# Nanobody substitutions against a Mycoplasmatota thioredoxin family protein

The target was a thioredoxin family protein from Mycoplasmatota.

Target sequence: MSVMLINTTKENIKNGLDSGIKILNFHASWCPPCKMLKPVLEELVEKQNIDIYRIDVDEDRDFAKEKQITSIPVTFIYKDGKEVTKLLGYMSYENLLNEINKIK

Starting nanobody, numbered sequentially rather than by an antibody scheme: QVQLQESGGGLVAAGGSLRLSCAASGNISSIYATGWYRQAPGKERELVASIEFDGTTNYADSVKGRFTISRDNAKNTVYLAMASLKPEDTAVYYCAASLSASLDGRYDSESYWSYWGQGTQVTVSS

In silico complex, binder last:
């Protein structure tokens, strides 16, 4: 069963980051590099079957503050409920996949 | 990946002008902001000017009115036009690019800038 790129809030992901490799991405609708990253994340979901939770910083300001987000996009890679990587800015599919493979 | 190449540095007399160029190549569509830093001998590196995707510009107080940052999207090049140059403008000038939008309006963290050029020397003789 394919997994999805999920536009959500902190409340709605509760335990979704607790197992396996998961991605938490912060963005905003006005952000050009965020718009460029979206198809990269969609490709990652399709080809790697990794759940990706996307947080719009304008829709969940409290979560952005909690994670101390000062620039966007930001991509966190979680392994079994633990944040193991923080990636700043746009990156290509190949570069993002390489970062994920370092963690496996 | 983004590569940045500076050019246009050199020796100039006080009161003179120079124009620095920062040509970008690689994944340039992901660049959100371009900035110019400088580092004078014995001093910390400082942000001189920046230009964002939407054209918003920022300048250090020490260069306001004398320096102008601009962008030519057709050439993927950002310029720093420097006029009324003073000996204290002598420094190595670095071009930098960011793939991120700042949420708090701060550009003073060097970690915000993901890619850096090699630097170009500007020397202003008295």
């Amino acid at each position: 069963m394919s997994v999805m790129l999920i536009n959500t809030t902190k409340e709605n992901i509760k335990n979704g980051l607790d197992s396996g490799i998961k991605i938490l991405n912060f963005h905003a609708s006005w952000c050009p590099p965020c718009k460029m990253l979206k198809p990269v994340l969609e490709e990652l979901v399709e080809k790697q079957n990794i759940d990706i939770y996307r947080i719009d910083v304008d829709e969940d300001r409290d979560f952005a503050k909690e994670k101390q987000i000062t620039s966007i996009p930001v991509t966190f890679i979680y392994k079994d409920g633990k944040e193991v990587t923080k990636l700043l800015g746009y990156m290509s599919y190949e570069n993002l996949l390489n970062e994920i493979n370092k963690i496996k | 990946q983004v590569q940045l190449q500076e050019s246009g540095g050199g020796l100039v007399a006080a009161g003179g002008s120079l124009r620095l160029s920062c040509a970008a190549s690689g994944n340039i569509s992901s660049i959100y902001a371009t900035g110019w830093y400088r580092q004078a001998p014995g001093k910390e590196r400082e942000l001189v000017a920046s230009i964002e995707f939407d054209g918003t510009t920022n300048y250090a107080d020490s260069v306001k009115g004398r320096f102008t940052i601009s962008r030519d999207n057709a050439k993927n090049t950002v310029y720093l036009a420097m006029a009324s140059l003073k000996p204290e403008d002598t420094a190595v000038y670095y071009c930098a690019a960011s793939l991120s939008a700042s949420l708090d309006g701060r550009y003073d963290s060097e970690s915000y800038w993901s890619y850096w050029g090699q630097g170009t020397q500007v020397t202003v003789s008295s």

All structures and outcomes here were computed predictions, not experimental measurements.

## CDR3 and its neighbouring loops

The first trial, A101Y+D104Q in the binder's CDR3, was predicted to bind more weakly than the starting nanobody, which remained the parent sequence. A101 had rested against target W30 and shared a backbone hydrogen bond with target I72, while D104 had only grazed target T70. The variant could not be placed reliably on the target. A tyrosine ring may have been awkward where the backbones ran so close, but its effect could not be separated from that of D104Q.

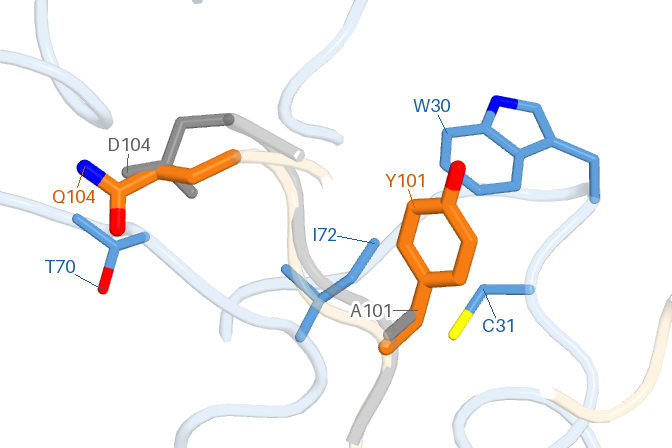
A101Y+D104Q near target W30, C31, T70 and I72, with old side chains in gray, new ones in orange and target residues in blue. The close-ups each come from a single predicted structure, whose polar contacts are dashed; some don't hold up in repeat predictions, and the text doesn't count them.

N27E+Y32R+S100R was a far poorer predicted binder than the parent sequence. In CDR1, N27 had brushed target Y90 and Y32 had lain against target P32 and P33; in CDR3, S100 had hydrogen-bonded to the backbone of target G89. No dependable complex emerged. Aromatic rings sit well on prolines and serine can approach a backbone closely, so long, charged arginines plausibly suited neither site.

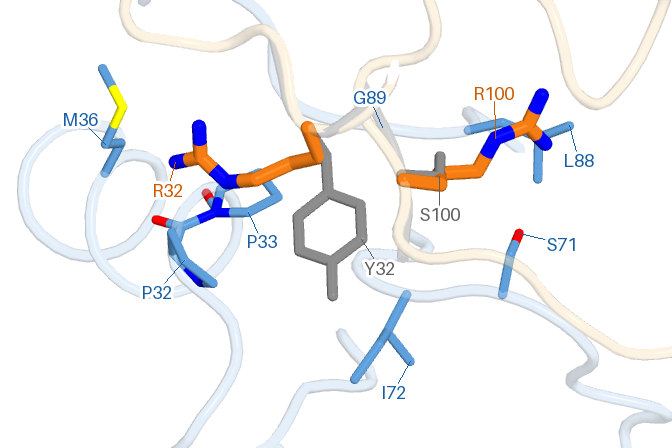
Y32R+S100R laid onto the parent's pose, near target P32, P33, M36, L88 and G89.

Predicted affinity was also much lower with N27G+L99F+S102G. Binder L99 had packed against target G89 and Y90 and hydrogen-bonded to the Y90 backbone. N27 had been peripheral, as had S102 beside target T70 and S71. The variant's binding mode was uncertain. The rigid phenylalanine might have disturbed the backbone pairing, or the glycines might have loosened their loops.

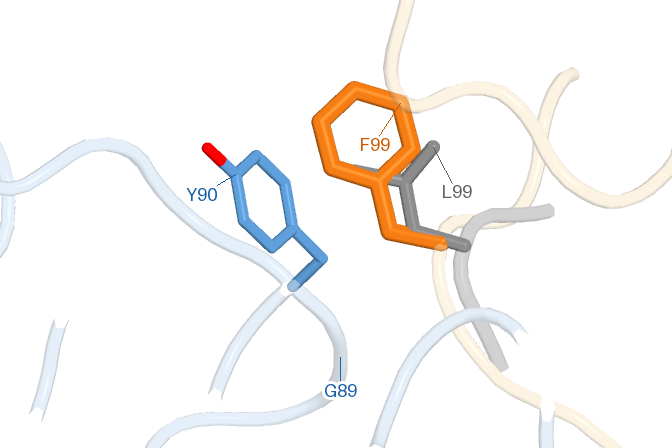
L99F beside target G89 and Y90.

## Binder positions 103 and 104, with CDR1 and CDR2

F53I+L103E was predicted to impair binding severely. F53, in CDR2, had leaned on target P32. L103 had nestled among target W30, V57, I69, T70, S71 and I72, with a backbone hydrogen bond to T70. The new contacts could not be assigned, but burying a carboxylate in such a largely nonpolar patch is costly, which made L103E the likelier cause.

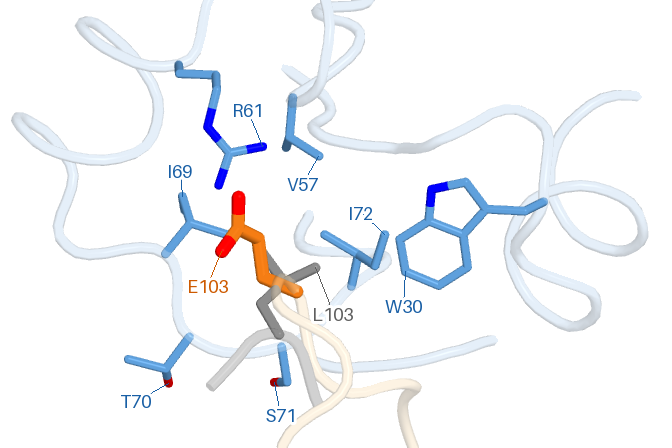
L103E among target W30, V57, R61, I69, T70, S71 and I72.

The next trial, S30K+L103Q, was predicted to be strongly deleterious. Binder S30 had contacted target Y90, and the variant again lacked a trustworthy placement. Glutamine is uncharged, so the trouble at 103 may have extended to polar side chains generally, although the lysine in CDR1 could also have contributed.

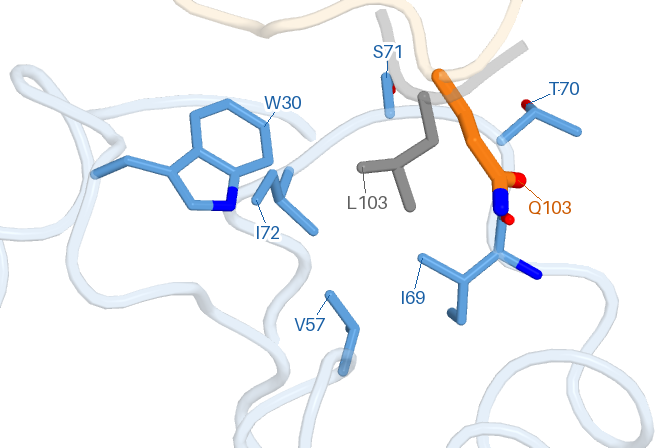
L103Q superimposed on the parent's pose, with target W30, V57, I69, T70 and I72.

With S29A+D104F, predicted affinity was lower than for the parent sequence, still the starting nanobody. Both residues had sat at the rim, S29 just reaching target M36 and D104 just reaching target T70. The variant had no well-defined pose, and those faint original contacts did not explain the loss.

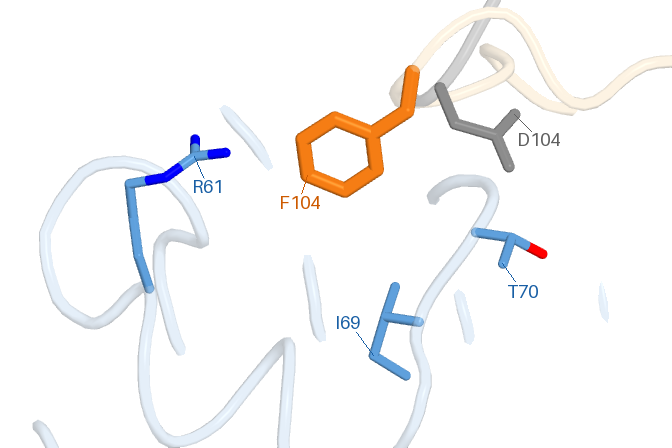
D104F near target R61, I69 and T70.

## The surface around target M36 and Y90

S30T+L99A+Y112D was predicted to bind more tightly and became the parent sequence. Binder T30 kept the contact with target Y90 and, with threonine's extra methyl group, also reached target M36. A99 retained the backbone hydrogen bond and packing with target Y90 but no longer lay against target G89. Position 112, in CDR3, made no persistent contact before or after.

Elsewhere, binder S100 lost its hydrogen bond to target G89, and binder L103 lost its contact with target S71. Added packing at 30 or less crowding at 99 may have outweighed these losses, but no substitution was tested alone.

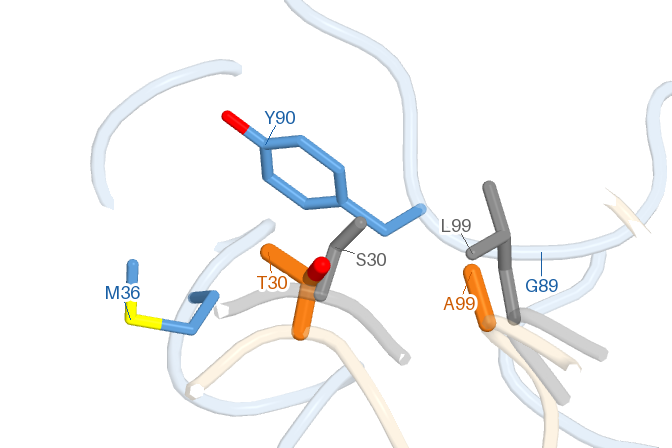
S30T+L99A beside target M36, G89 and Y90.

On that new parent, A99S+D112L was predicted to improve binding greatly. Binder S99 preserved alanine's interactions with target Y90 and added a hydrogen bond from its side chain to the Y90 backbone. L112 lightly touched target S71 and L88, whereas the aspartate had made no lasting contact.

Serine offered a hydroxyl with little extra bulk, a plausible match for exposed target backbone. Replacing a charge with a nonpolar group at the rim may have helped too. The variant became the parent sequence, carrying S30T+L99S+Y112L relative to the start.

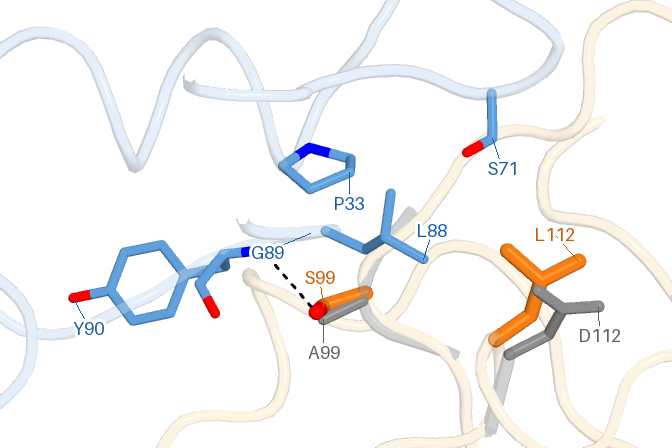
A99S+D112L with target P33, S71, L88, G89 and Y90.

## Binder position 101 and the interface rim

T30L+F53V+A101I was a much poorer predicted binder than this parent. Binder L30 met target M36 and Y90 as threonine had, but V53 lost phenylalanine's contact with target P32. I101 kept alanine's packing on target W30 and backbone bond to target I72, and extended to target C31 and P33.

Binder L103 regained target S71, yet CDR1 lost contacts present in the parent: S29 with target M36, and Y32 with target W30. The larger residue at 101 may have nudged CDR1 aside while valine fell short of the proline. Extra contacts at one position did not make a better interface overall.

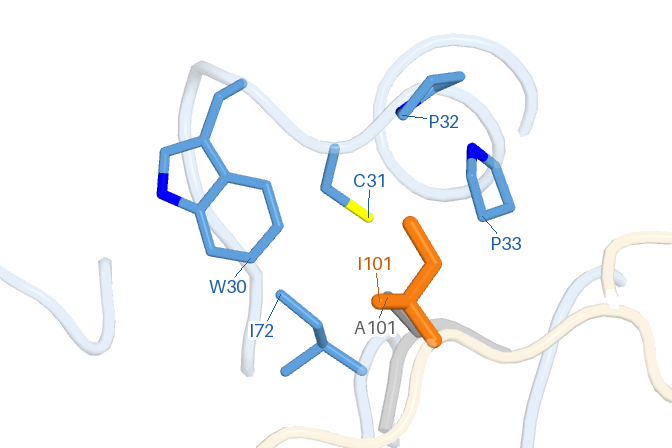
A101I against target W30, C31, P32, P33 and I72.

Predicted affinity was far lower for A101T+S102Y+Y115T, all in CDR3. S102 had only skimmed target T70 and S71, and Y115 had done the same at target Y90. No reliable structure of the complex resulted. The outcome fitted a preference for a very small side chain at 101, though either accompanying substitution could have mattered.

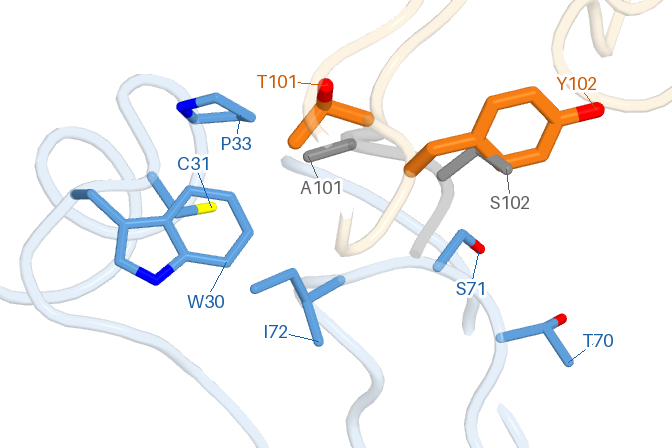
A101T+S102Y near target W30, C31, P33, T70, S71 and I72.

T30R+F53P+Y115G was predicted to bind more weakly. Binder R30 packed against target Y90 and gained a hydrogen bond to it, but target M36 lost its packing with both position 30 and binder S29. P53 did not maintain the contact with target P32, and G115 gave up the light touch on target Y90. The new hydrogen bond apparently did not repay the lost packing.

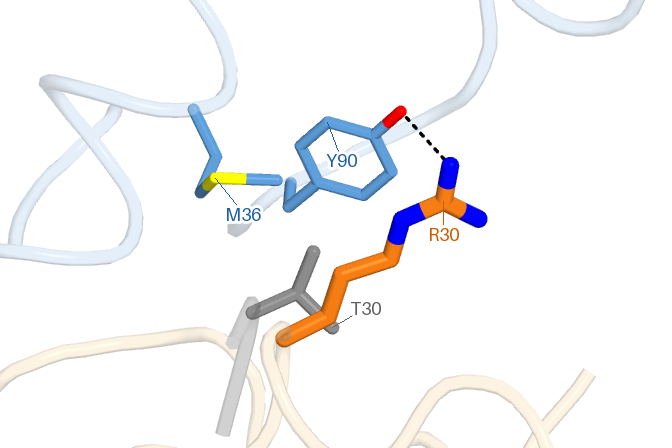
T30R beside target M36 and Y90.

## CDR3 along the target backbone

The chemically modest pair S99A+S100T was predicted to be highly deleterious. A99 kept the packing and backbone pairing with target Y90 but had no hydroxyl for the side-chain hydrogen bond. S100, which in this parent again bonded to the backbone of target G89, became a threonine that rested against target S71 instead. Binder Y32 also lost target W30. This suggested that the serines' hydrogen bonds mattered, without showing which mattered more.

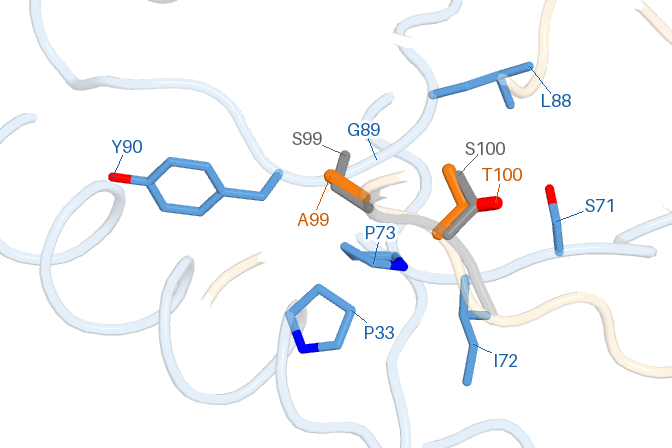
S99A+S100T with target S71, I72, L88, G89 and Y90.

S29V+S100H+L103W was predicted to bind far more weakly. It replaced the binder residues that had contacted target M36, bonded to target G89 and filled the patch formed by target W30, I69, T70 and I72. The variant's position on the target was unresolved. Tryptophan may have been too large despite being hydrophobic, and histidine was unlikely to reproduce serine's short hydrogen-bonding reach.

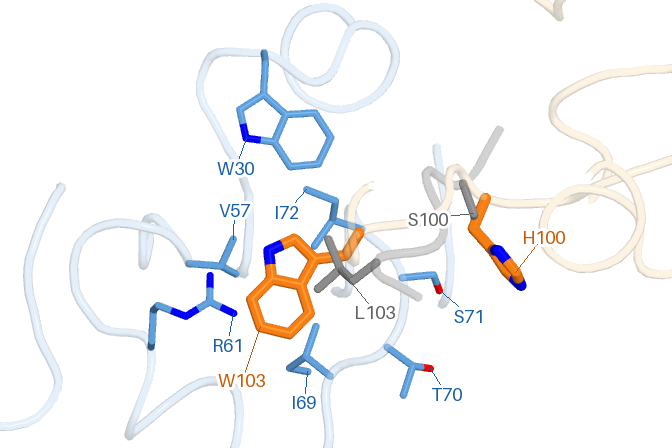
S100H+L103W near target W30, V57, I69, T70, S71 and I72.

A101Y+L103F gave a much lower predicted affinity. The backbone hydrogen bonds to target I72 and T70 survived, and Y101 packed against target I72 as well as W30. F103 kept target I69, T70 and I72 and gained V57, but it lost target W30, as did binder Y32. The rings could therefore be accommodated, but seemingly at the expense of packing around the target tryptophan.

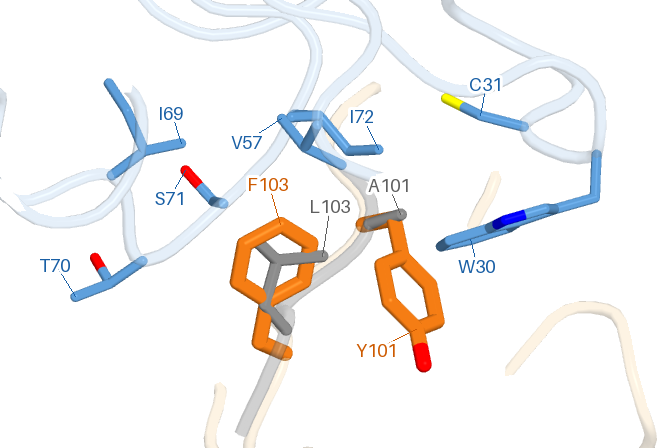
A101Y+L103F among target W30, V57, I69, T70 and I72.

S99M+Y115T was predicted to impair binding. M99 held the backbone bond and packing with target Y90 but lacked serine's side-chain hydrogen bond. T115 lost tyrosine's glancing contact with that same residue, and binder Y32 no longer packed against target W30. As with alanine at 99, the missing hydroxyl was a reasonable but unisolated explanation.

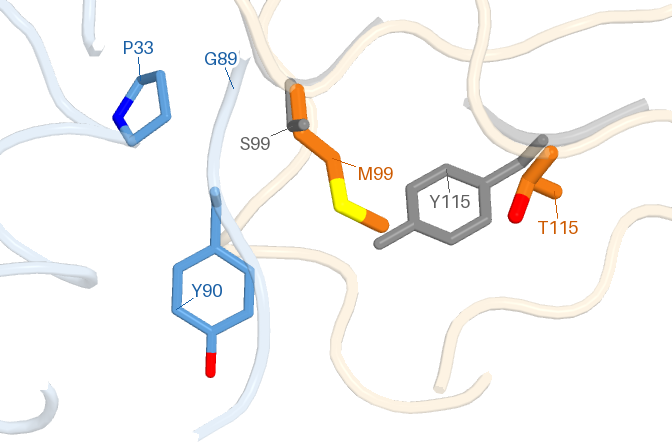
S99M+Y115T near target P33, G89 and Y90.

N27L+S100I+L103Q was a far poorer predicted binder. Binder L27 packed against target Y90, which asparagine had only brushed, and I100 traded serine's hydrogen bond for packing against target L88 and G89. Q103 kept its contact and backbone bond with target T70 but lost target W30, I69 and I72. Binder S99 also lost its backbone-to-backbone bond with target Y90. New nonpolar contacts apparently could not replace leucine's packing and the hydrogen bonds along CDR3.

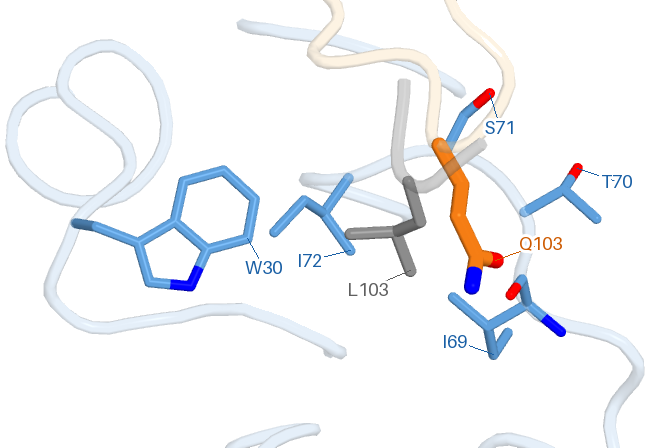
L103Q with target W30, I69, T70, S71 and I72.

## The interface as a whole

The best design came from the A99S+D112L trial and differed from the start by S30T+L99S+Y112L. It was predicted to bind much more tightly than the starting nanobody, with moderate confidence in the modelled interface.

Final sequence: QVQLQESGGGLVAAGGSLRLSCAASGNISTIYATGWYRQAPGKERELVASIEFDGTTNYADSVKGRFTISRDNAKNTVYLAMASLKPEDTAVYYCAASSSASLDGRYDSESLWSYWGQGTQVTVSS

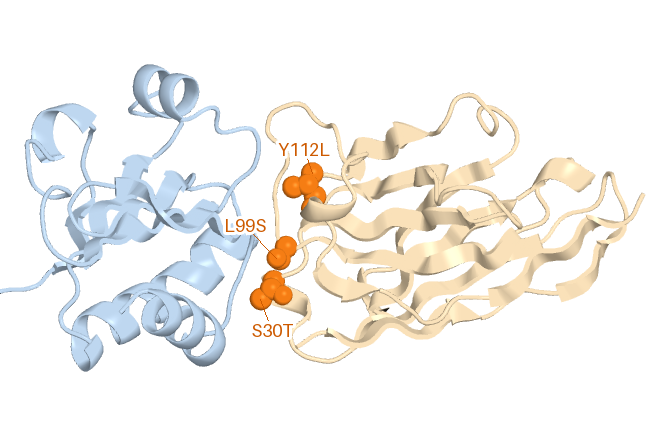
The whole final complex, with the target in pale blue, the binder in pale orange and side chains that differ from the start as orange spheres.

The predictions favored a binder whose CDR3 paired with the target backbone, joining binder positions 99, 101 and 103 to target Y90, I72 and T70, respectively. They favored serines at 99 and 100, bonding to the backbone of target Y90 and G89, a small alanine at 101 against target W30, and a medium-sized aliphatic leucine at 103 among target W30, I69 and I72. Around that core, the preferred design placed S29 and T30 on target M36, with T30 also on target Y90. Its aromatic Y32 covered target W30, P32 and P33, and F53 lay against target P32.

Since substitutions always came in groups, the cautions for single positions remained inferences. The predictions disfavored variants that enlarged 101, put a polar or aromatic residue at 103, replaced the serine at 99 or 100, or removed the ring at binder position 32 or 53, even when they gained contacts elsewhere.